# Changing a nanobody against a YolD-like protein

The surface we are looking at belongs to a YolD-like protein from the Bacillus cereus group. It pairs a helix, where nonpolar side chains lie between glutamates, with a strand whose backbone is open to hydrogen bonding. Our binder, a nanobody, covers both with its CDR2 and CDR3 loops. However plausible they seem, the structures and binding effects here are all computed, not measured.

The target's sequence: MYEKQNEVPMPILDEQKLELFNEIVCCAMAENKQVSISYQKQNKVYSEVGYIHYYDMVCNELRFRNQHDNVLYIKINHVTDIKYT

The starting nanobody: QVQLQESGGGLVQPGGSLRLSCAASGDVFDLNAGGWYRQAPGHQRELVAVKYPSGSTKYTESVKGRFTISRDNARKMVYLQMNSLKPEDTAVYYCNALISRRVGGRLLLGLYWGQGTQVTVSS

In silico complex, binder last:
Amino acid sequence: MYEKQNEVPMPILDEQKLELFNEIVCCAMAENKQVSISYQKQNKVYSEVGYIHYYDMVCNELRFRNQHDNVLYIKINHVTDIKYT
Amino acid sequence: QVQLQESGGGLVQPGGSLRLSCAASGDVFDLNAGGWYRQAPGHQRELVAVKYPSGSTKYTESVKGRFTISRDNARKMVYLQMNSLKPEDTAVYYCNALISRRVGGRLLLGLYWGQGTQVTVSS
């Protein structure tokens, strides 16, 4: 059982979600695998297919190269979904 | 700058063993994952083994039970122990590694590749 969830009134879902996405990012990078990434910017949701080129672990920002060879910078806390394609 | 350098390749008879090493040098803060890939003439490069940041591993089916990947984060090394080698294991073997670098106030995680080392298994 999650004793920390019961003791700390914080956005546990957001923290658990960020840890899950960090793991997926690292695994996808380690396997050099294409992913589908969905993210929120302002009030809009965007989706891209491509590769994670670099991950800034201090700023939690992904440098993403999509299938059109365009580079995008995506904050991981704005990500709504990452999955292998 | 980060460089990966493979060593340990060569010519070996069927049934023999080789240990491949991959050394990361340069601006390496941490080595978070490592992998080995191979490319035989006329074929696409294929995954052989990967060791994830969690410590879990994945192997292509044809090498399971014969090959073992390991890494030493303190020494910035990735290894591939190859036992019971077969002629079909003949290929150029490439290491890669997921490496974090400290750049100013940033910690950048990226994937780096070595130059490759030839492994030849023949009678």

Numbering runs sequentially along each chain, without an antibody scheme. On the target, the helical patch spans Glu23 to Glu31 and the strand His53 to Asp56, each followed by a loop. Every mutation is in the binder, and each step is compared with the baseline, the best design so far.

Step 1. Looking at Y52F, in CDR2, the predicted binding verdict is strongly unfavorable. Tyr52 rests against the target's Cys27 and Glu31 and hydrogen-bonds to that glutamate. Phenylalanine lacks only the hydroxyl, yet no reliable pose emerges, suggesting that this ring needs its polar tip here.

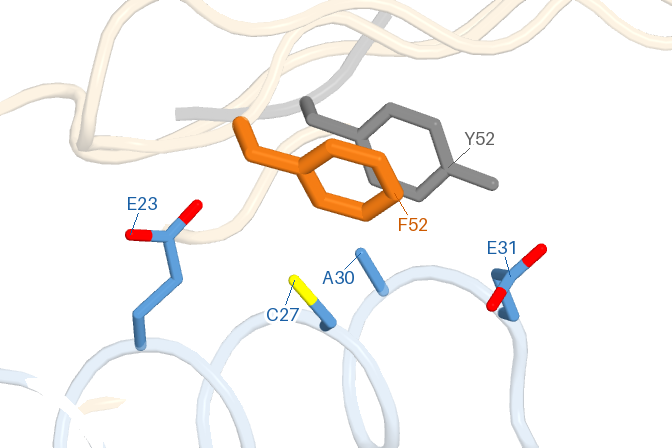
Y52F, with the old side chain gray, the new one orange, and target residues Glu23, Cys27, Ala30 and Glu31 blue. Here and below, any dashes link polar atoms that lie close in one sampled model; the text goes by what most predictions agree on, which may be fewer bonds.

Step 2. With L109F and Y112N, both in CDR3, the complex is predicted to bind far less tightly than the baseline. Leu109 pairs its backbone with the target's Tyr55 and lies against Tyr55 and Met57, while Tyr112 makes no lasting contact. The variant cannot be placed with confidence, and either mutation could be responsible.

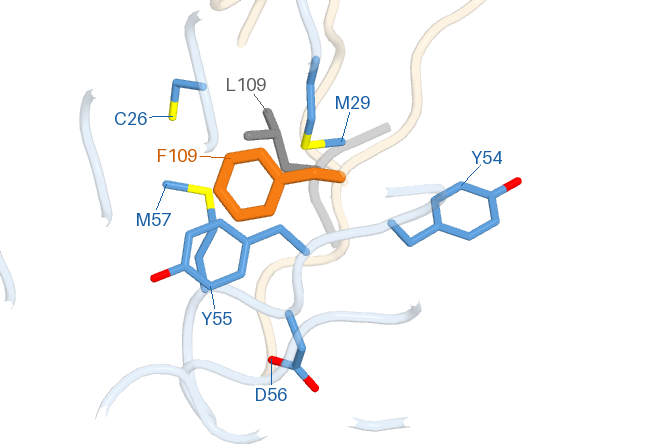
L109F, overlaid on the earlier pose, near target Cys26, Met29, Tyr55 and Met57.

Step 3. The change is L98I with L108R, and the computed hold on the target is much looser. In CDR3, Leu98 nestles against the target's Cys26, Met29 and Ala30, and Leu108 against Asp56. The pose becomes uncertain. Isoleucine's earlier branching may fit the helix poorly, but we cannot separate that from the arginine.

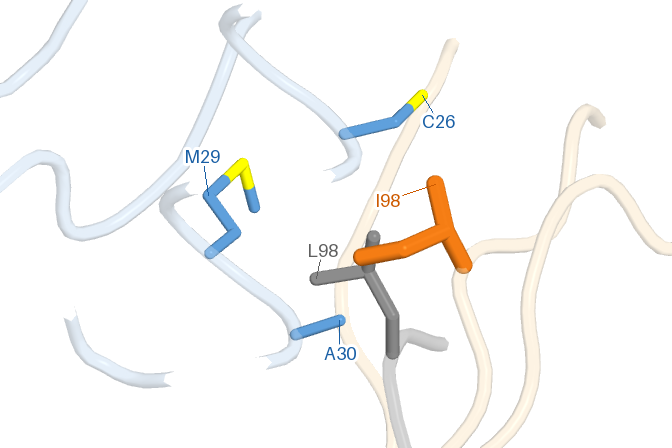
L98I beside target Cys26, Met29 and Ala30.

Step 4. The variant carrying Y52F and L109I loses a great deal of predicted affinity. It alters contacts with both helix and strand, and finds no dependable pose. Since Y52F did that alone, we learn little about isoleucine at 109.

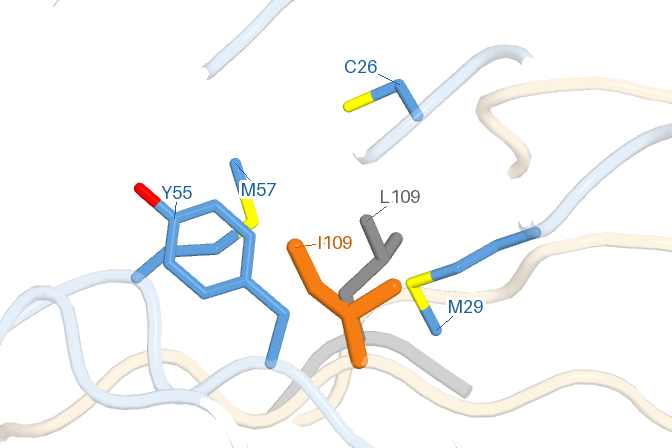
L109I, overlaid on the earlier pose, near target Cys26, Met29, Tyr55 and Met57.

Step 5. With G105E and G110Q, modelled binding is improved, and both join the baseline. Gly110 only grazes the target, whereas glutamine hydrogen-bonds to its His53 and leans on Tyr54. Position 105 just brushes target Val58 either way. Elsewhere, the binder's Arg106 gains a hydrogen bond to Tyr54, its Asn96 gains one to the backbone of target Ala30, and its Leu111 meets that alanine. Glutamine looks the likelier contributor, though it is not tested alone.

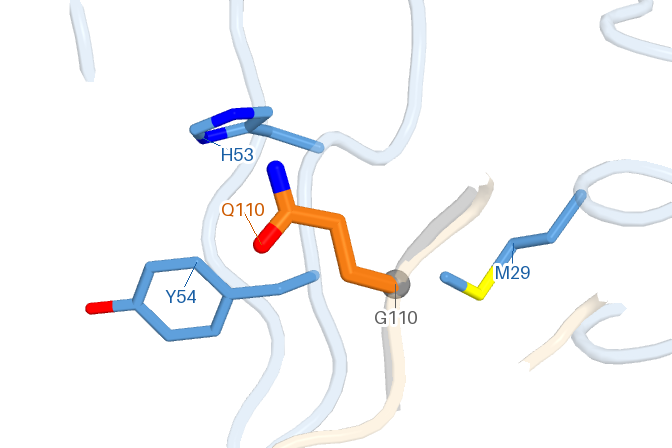
G110Q beside target Met29, His53 and Tyr54.

Step 6. Build Y52L and L107V onto that baseline, and we have the stronger predicted binder, so both are kept. Leu52 lies against target Glu31 without tyrosine's hydrogen bond, so that bond is evidently dispensable in this setting. Val107 retains leucine's backbone bond and packing with target Met57, and adds Val58. The two mutations share the credit.

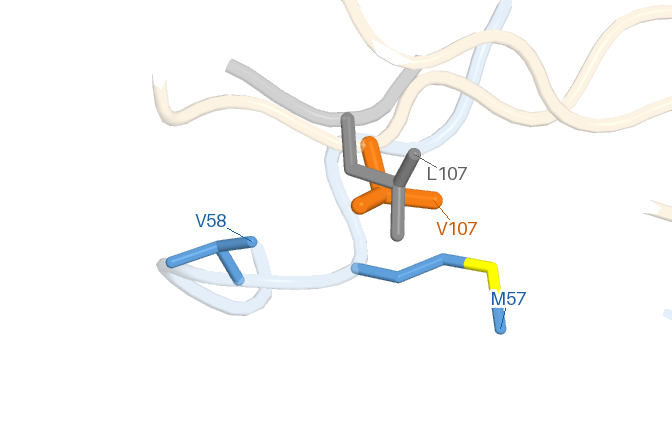
L107V beside target Met57 and Val58.

Step 7. For V107K with Q110E, the computed verdict is unfavorable. Lys107 holds on to target Met57 but gives up Val58, and Glu110 stays against target Tyr54 but loses the hydrogen bond to His53. Either loss could account for the decline.

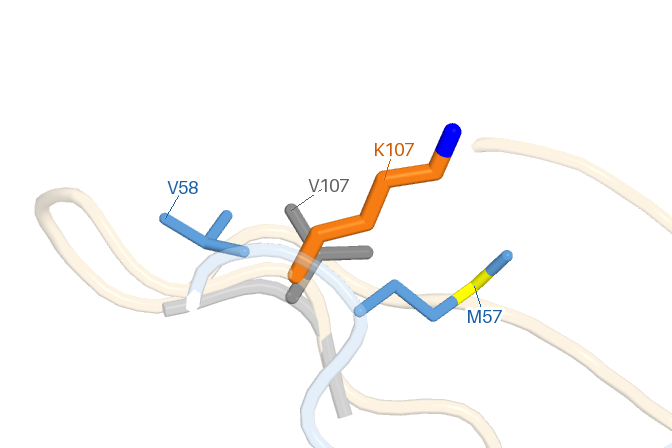
V107K beside target Met57 and Val58.

Step 8. The variant with V107L and L109Y is expected to bind far less tightly than the baseline. Both positions normally pair with the target's backbone, and now no clear pose appears. Leucine has been accommodated at 107 before, so suspicion falls on the bulky ring at 109.

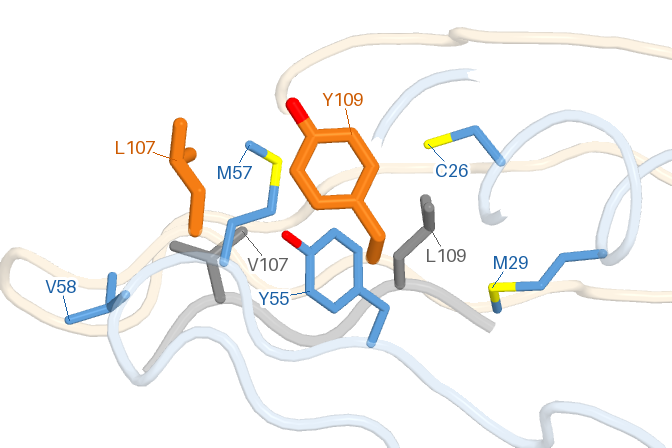
L109Y and V107L near target Cys26, Met29, Tyr55, Met57 and Val58.

Step 9. Now L52W, and the predicted hold is much looser. Leu52 contacts target Glu31, while tryptophan reaches Cys27 as well. The contacts do not explain the loss, although the large ring may sit awkwardly against the helix.

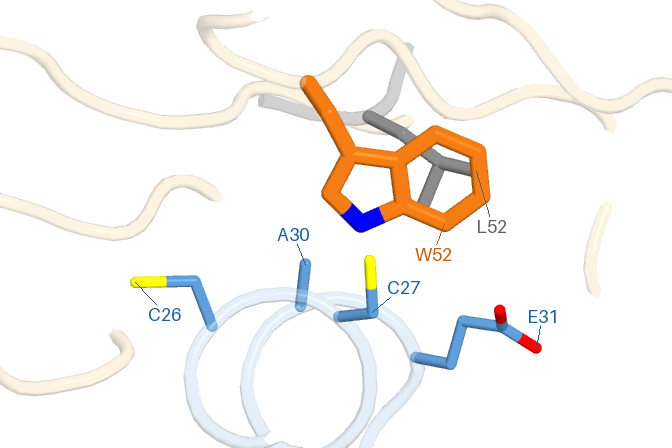
L52W beside target Cys26, Cys27, Ala30 and Glu31.

Step 10. With E105D and L111M, the binder's computed affinity falls sharply. Position 105 still only skims target Val58. Leu111 sits against target Asn32, whereas methionine lies on Cys26, Met29 and Ala30. It may compete with the binder's Leu98 for that patch, though its effect is not isolated.

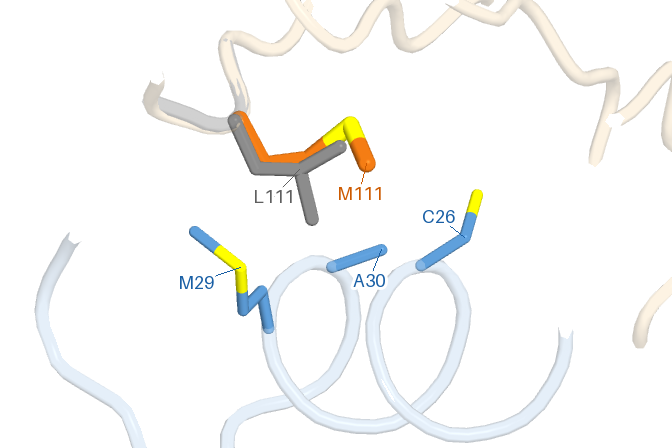
L111M near target Cys26, Met29 and Ala30, with the old binder overlaid on the new pose.

Step 11. In the L98S variant, predicted binding is severely impaired. Leucine covers the target's Cys26, Met29 and Ala30, and with serine no convincing pose remains. A small polar side chain presumably cannot replace that hydrophobic packing.

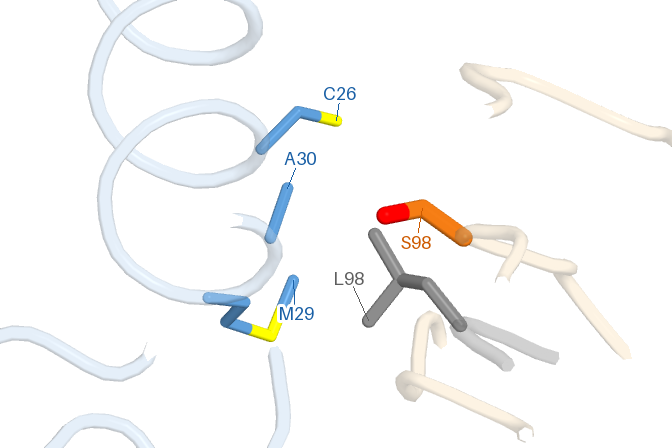
L98S beside target Cys26, Met29 and Ala30.

Step 12. Adding P53I and R106K to the baseline gives a far weaker binder in the prediction. Pro53 rests on the target's Cys26 and Cys27, and Arg106 forms a salt bridge with its Asp56. The variant's placement is unresolved. Lysine preserves the charge, so what is missed may be arginine's reach, proline's rigidity, or both.

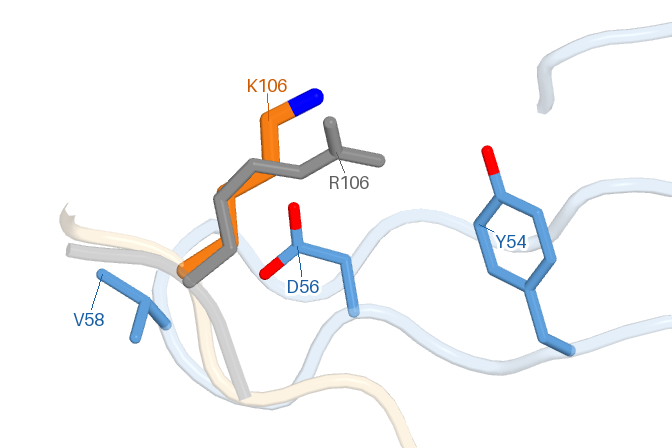
R106K beside target Tyr54, Asp56 and Val58.

Step 13. Looking at V107K with Q110P, the modelled verdict is strongly unfavorable. The binder adopts a different pose, without these positions' hydrogen bonds to target Met57 and His53. Lys107 merely grazes the target's Leu18 and Asn22, and Pro110 its Tyr55, Asn60 and Ile76. Proline may distort the stretch of CDR3 that follows the strand.

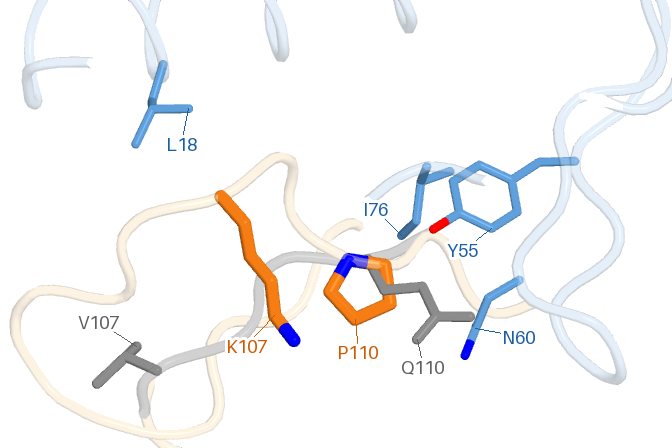
V107K and Q110P near target Leu18, Tyr55, Asn60 and Ile76, with the old binder overlaid on the new pose.

Step 14. The R106D variant is predicted to bind less tightly than the baseline. Aspartate still touches target Asp56, but a salt bridge has become two neighboring negative charges, which probably repel. The binder's Gln110 also loses its hydrogen bond to target His53.

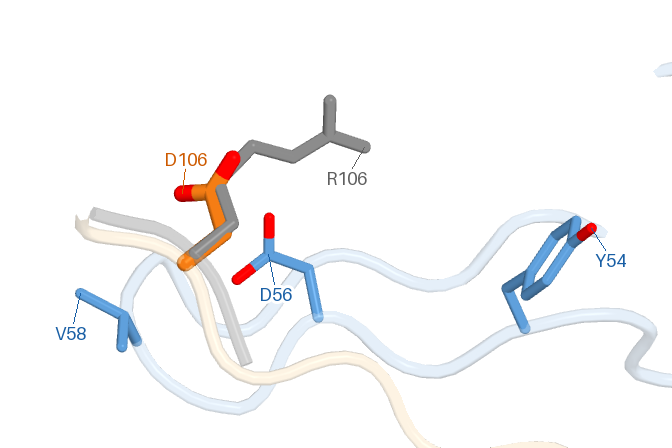
R106D beside target Tyr54, Asp56 and Val58.

Step 15. The change is S54N, in CDR2, and the computed hold is tighter. Serine has no consistent contact, while asparagine hydrogen-bonds to target Glu23 and settles against both Glu23 and Cys27. Its longer amide side chain apparently bridges a gap to the helix. We carry it forward.

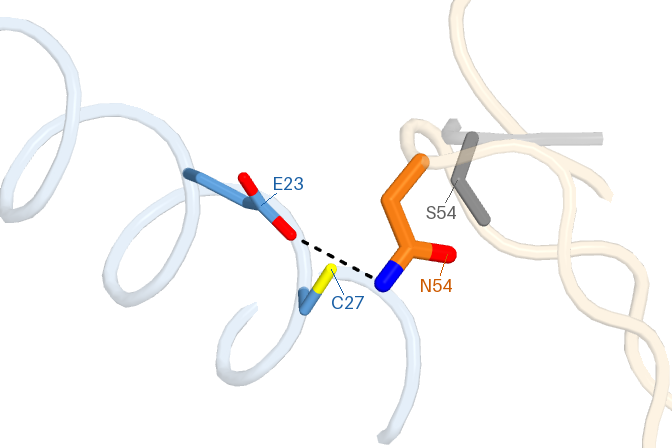
S54N beside target Glu23 and Cys27.

Step 16. The L109R variant roughly keeps its predicted affinity. The backbone bond to target Tyr55 and the contact with Met57 survive, while other packing shifts from Tyr55 to Cys26. Arginine's flexible carbon chain plausibly stands in for leucine. The baseline retains Leu109.

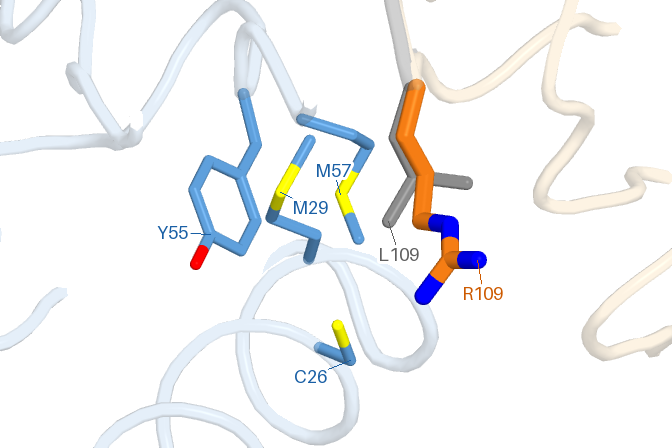
L109R beside target Cys26, Met29, Tyr55 and Met57.

Step 17. With S100A and L108N, expected binding is impaired. Position 100 loses a faint touch on target Met57. Leu108 spans the target's Tyr54 and Asp56, whereas asparagine stays on Tyr54, adding a hydrogen bond, and leaves Asp56. The new bond seemingly does not repay what the pair gives up.

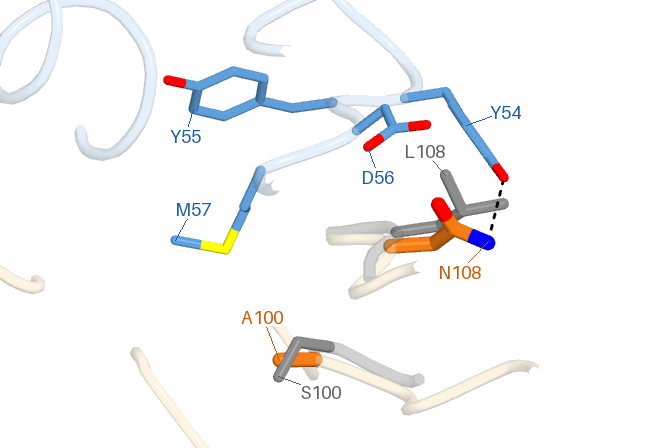
L108N and S100A near target Tyr54, Tyr55, Asp56 and Met57.

Step 18. Put N54G and L98A into the baseline, and we get a much weaker predicted binder. Both strip away side-chain atoms facing the target's helix, at Glu23 and Cys27 and at Cys26, Met29 and Ala30 respectively. No trustworthy pose remains, and the earlier single mutations suggest that both contribute.

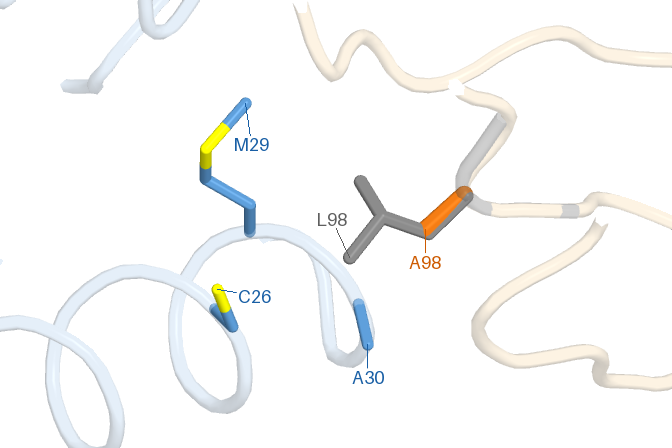
L98A, overlaid on the earlier pose, near target Cys26, Met29 and Ala30.

Step 19. For L111E, the predicted verdict is strongly unfavorable. The side chain moves from target Asn32 to Met29, while the binder's Tyr37 and Asn96 gain hydrogen bonds to Asn32. Placing a charge against nonpolar methionine may cost more than those bonds return.

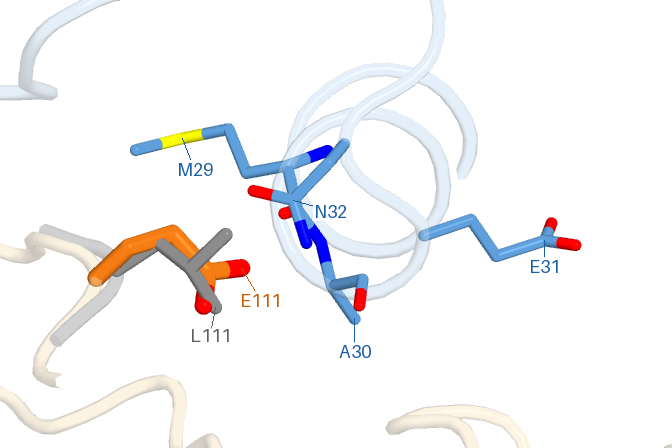
L111E beside target Met29, Ala30, Glu31 and Asn32.

The best design overall is therefore the one from step 15, carrying Y52L, S54N, G105E, L107V and G110Q. It is predicted to bind far better than the start, with a confidently modelled interface.

Its sequence: QVQLQESGGGLVQPGGSLRLSCAASGDVFDLNAGGWYRQAPGHQRELVAVKLPNGSTKYTESVKGRFTISRDNARKMVYLQMNSLKPEDTAVYYCNALISRRVGERVLLQLYWGQGTQVTVSS

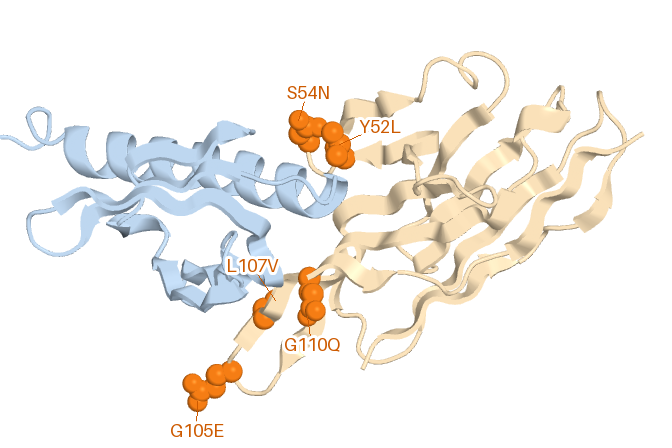
The whole final complex, target pale blue and binder pale orange, with side chains that differ from the start as orange spheres.

So what does this target want? Along its helix, the predictions favor the binder's hydrophobic Leu98 on Cys26, Met29 and Ala30, with Pro53 alongside and an asparagine at 54 reaching Glu23. Target Glu31 takes packing from Leu52 and a salt bridge from the binder's Lys58, and target Asn32 lies against Leu111.

Along the strand and its loop, they favor backbone pairing from binder positions 107 and 109 to Met57 and Tyr55, with compact valine at 107 and leucine or arginine at 109. Arg106 supplies a positive charge for target Asp56, while Leu108 and Gln110 cover target Tyr54.

They argue against phenylalanine or tryptophan at 52, a small polar residue at 98, and negative charge at 106 or 111. Aromatic rings at 109 and proline at 110 also look risky, though we have seen those only alongside other mutations.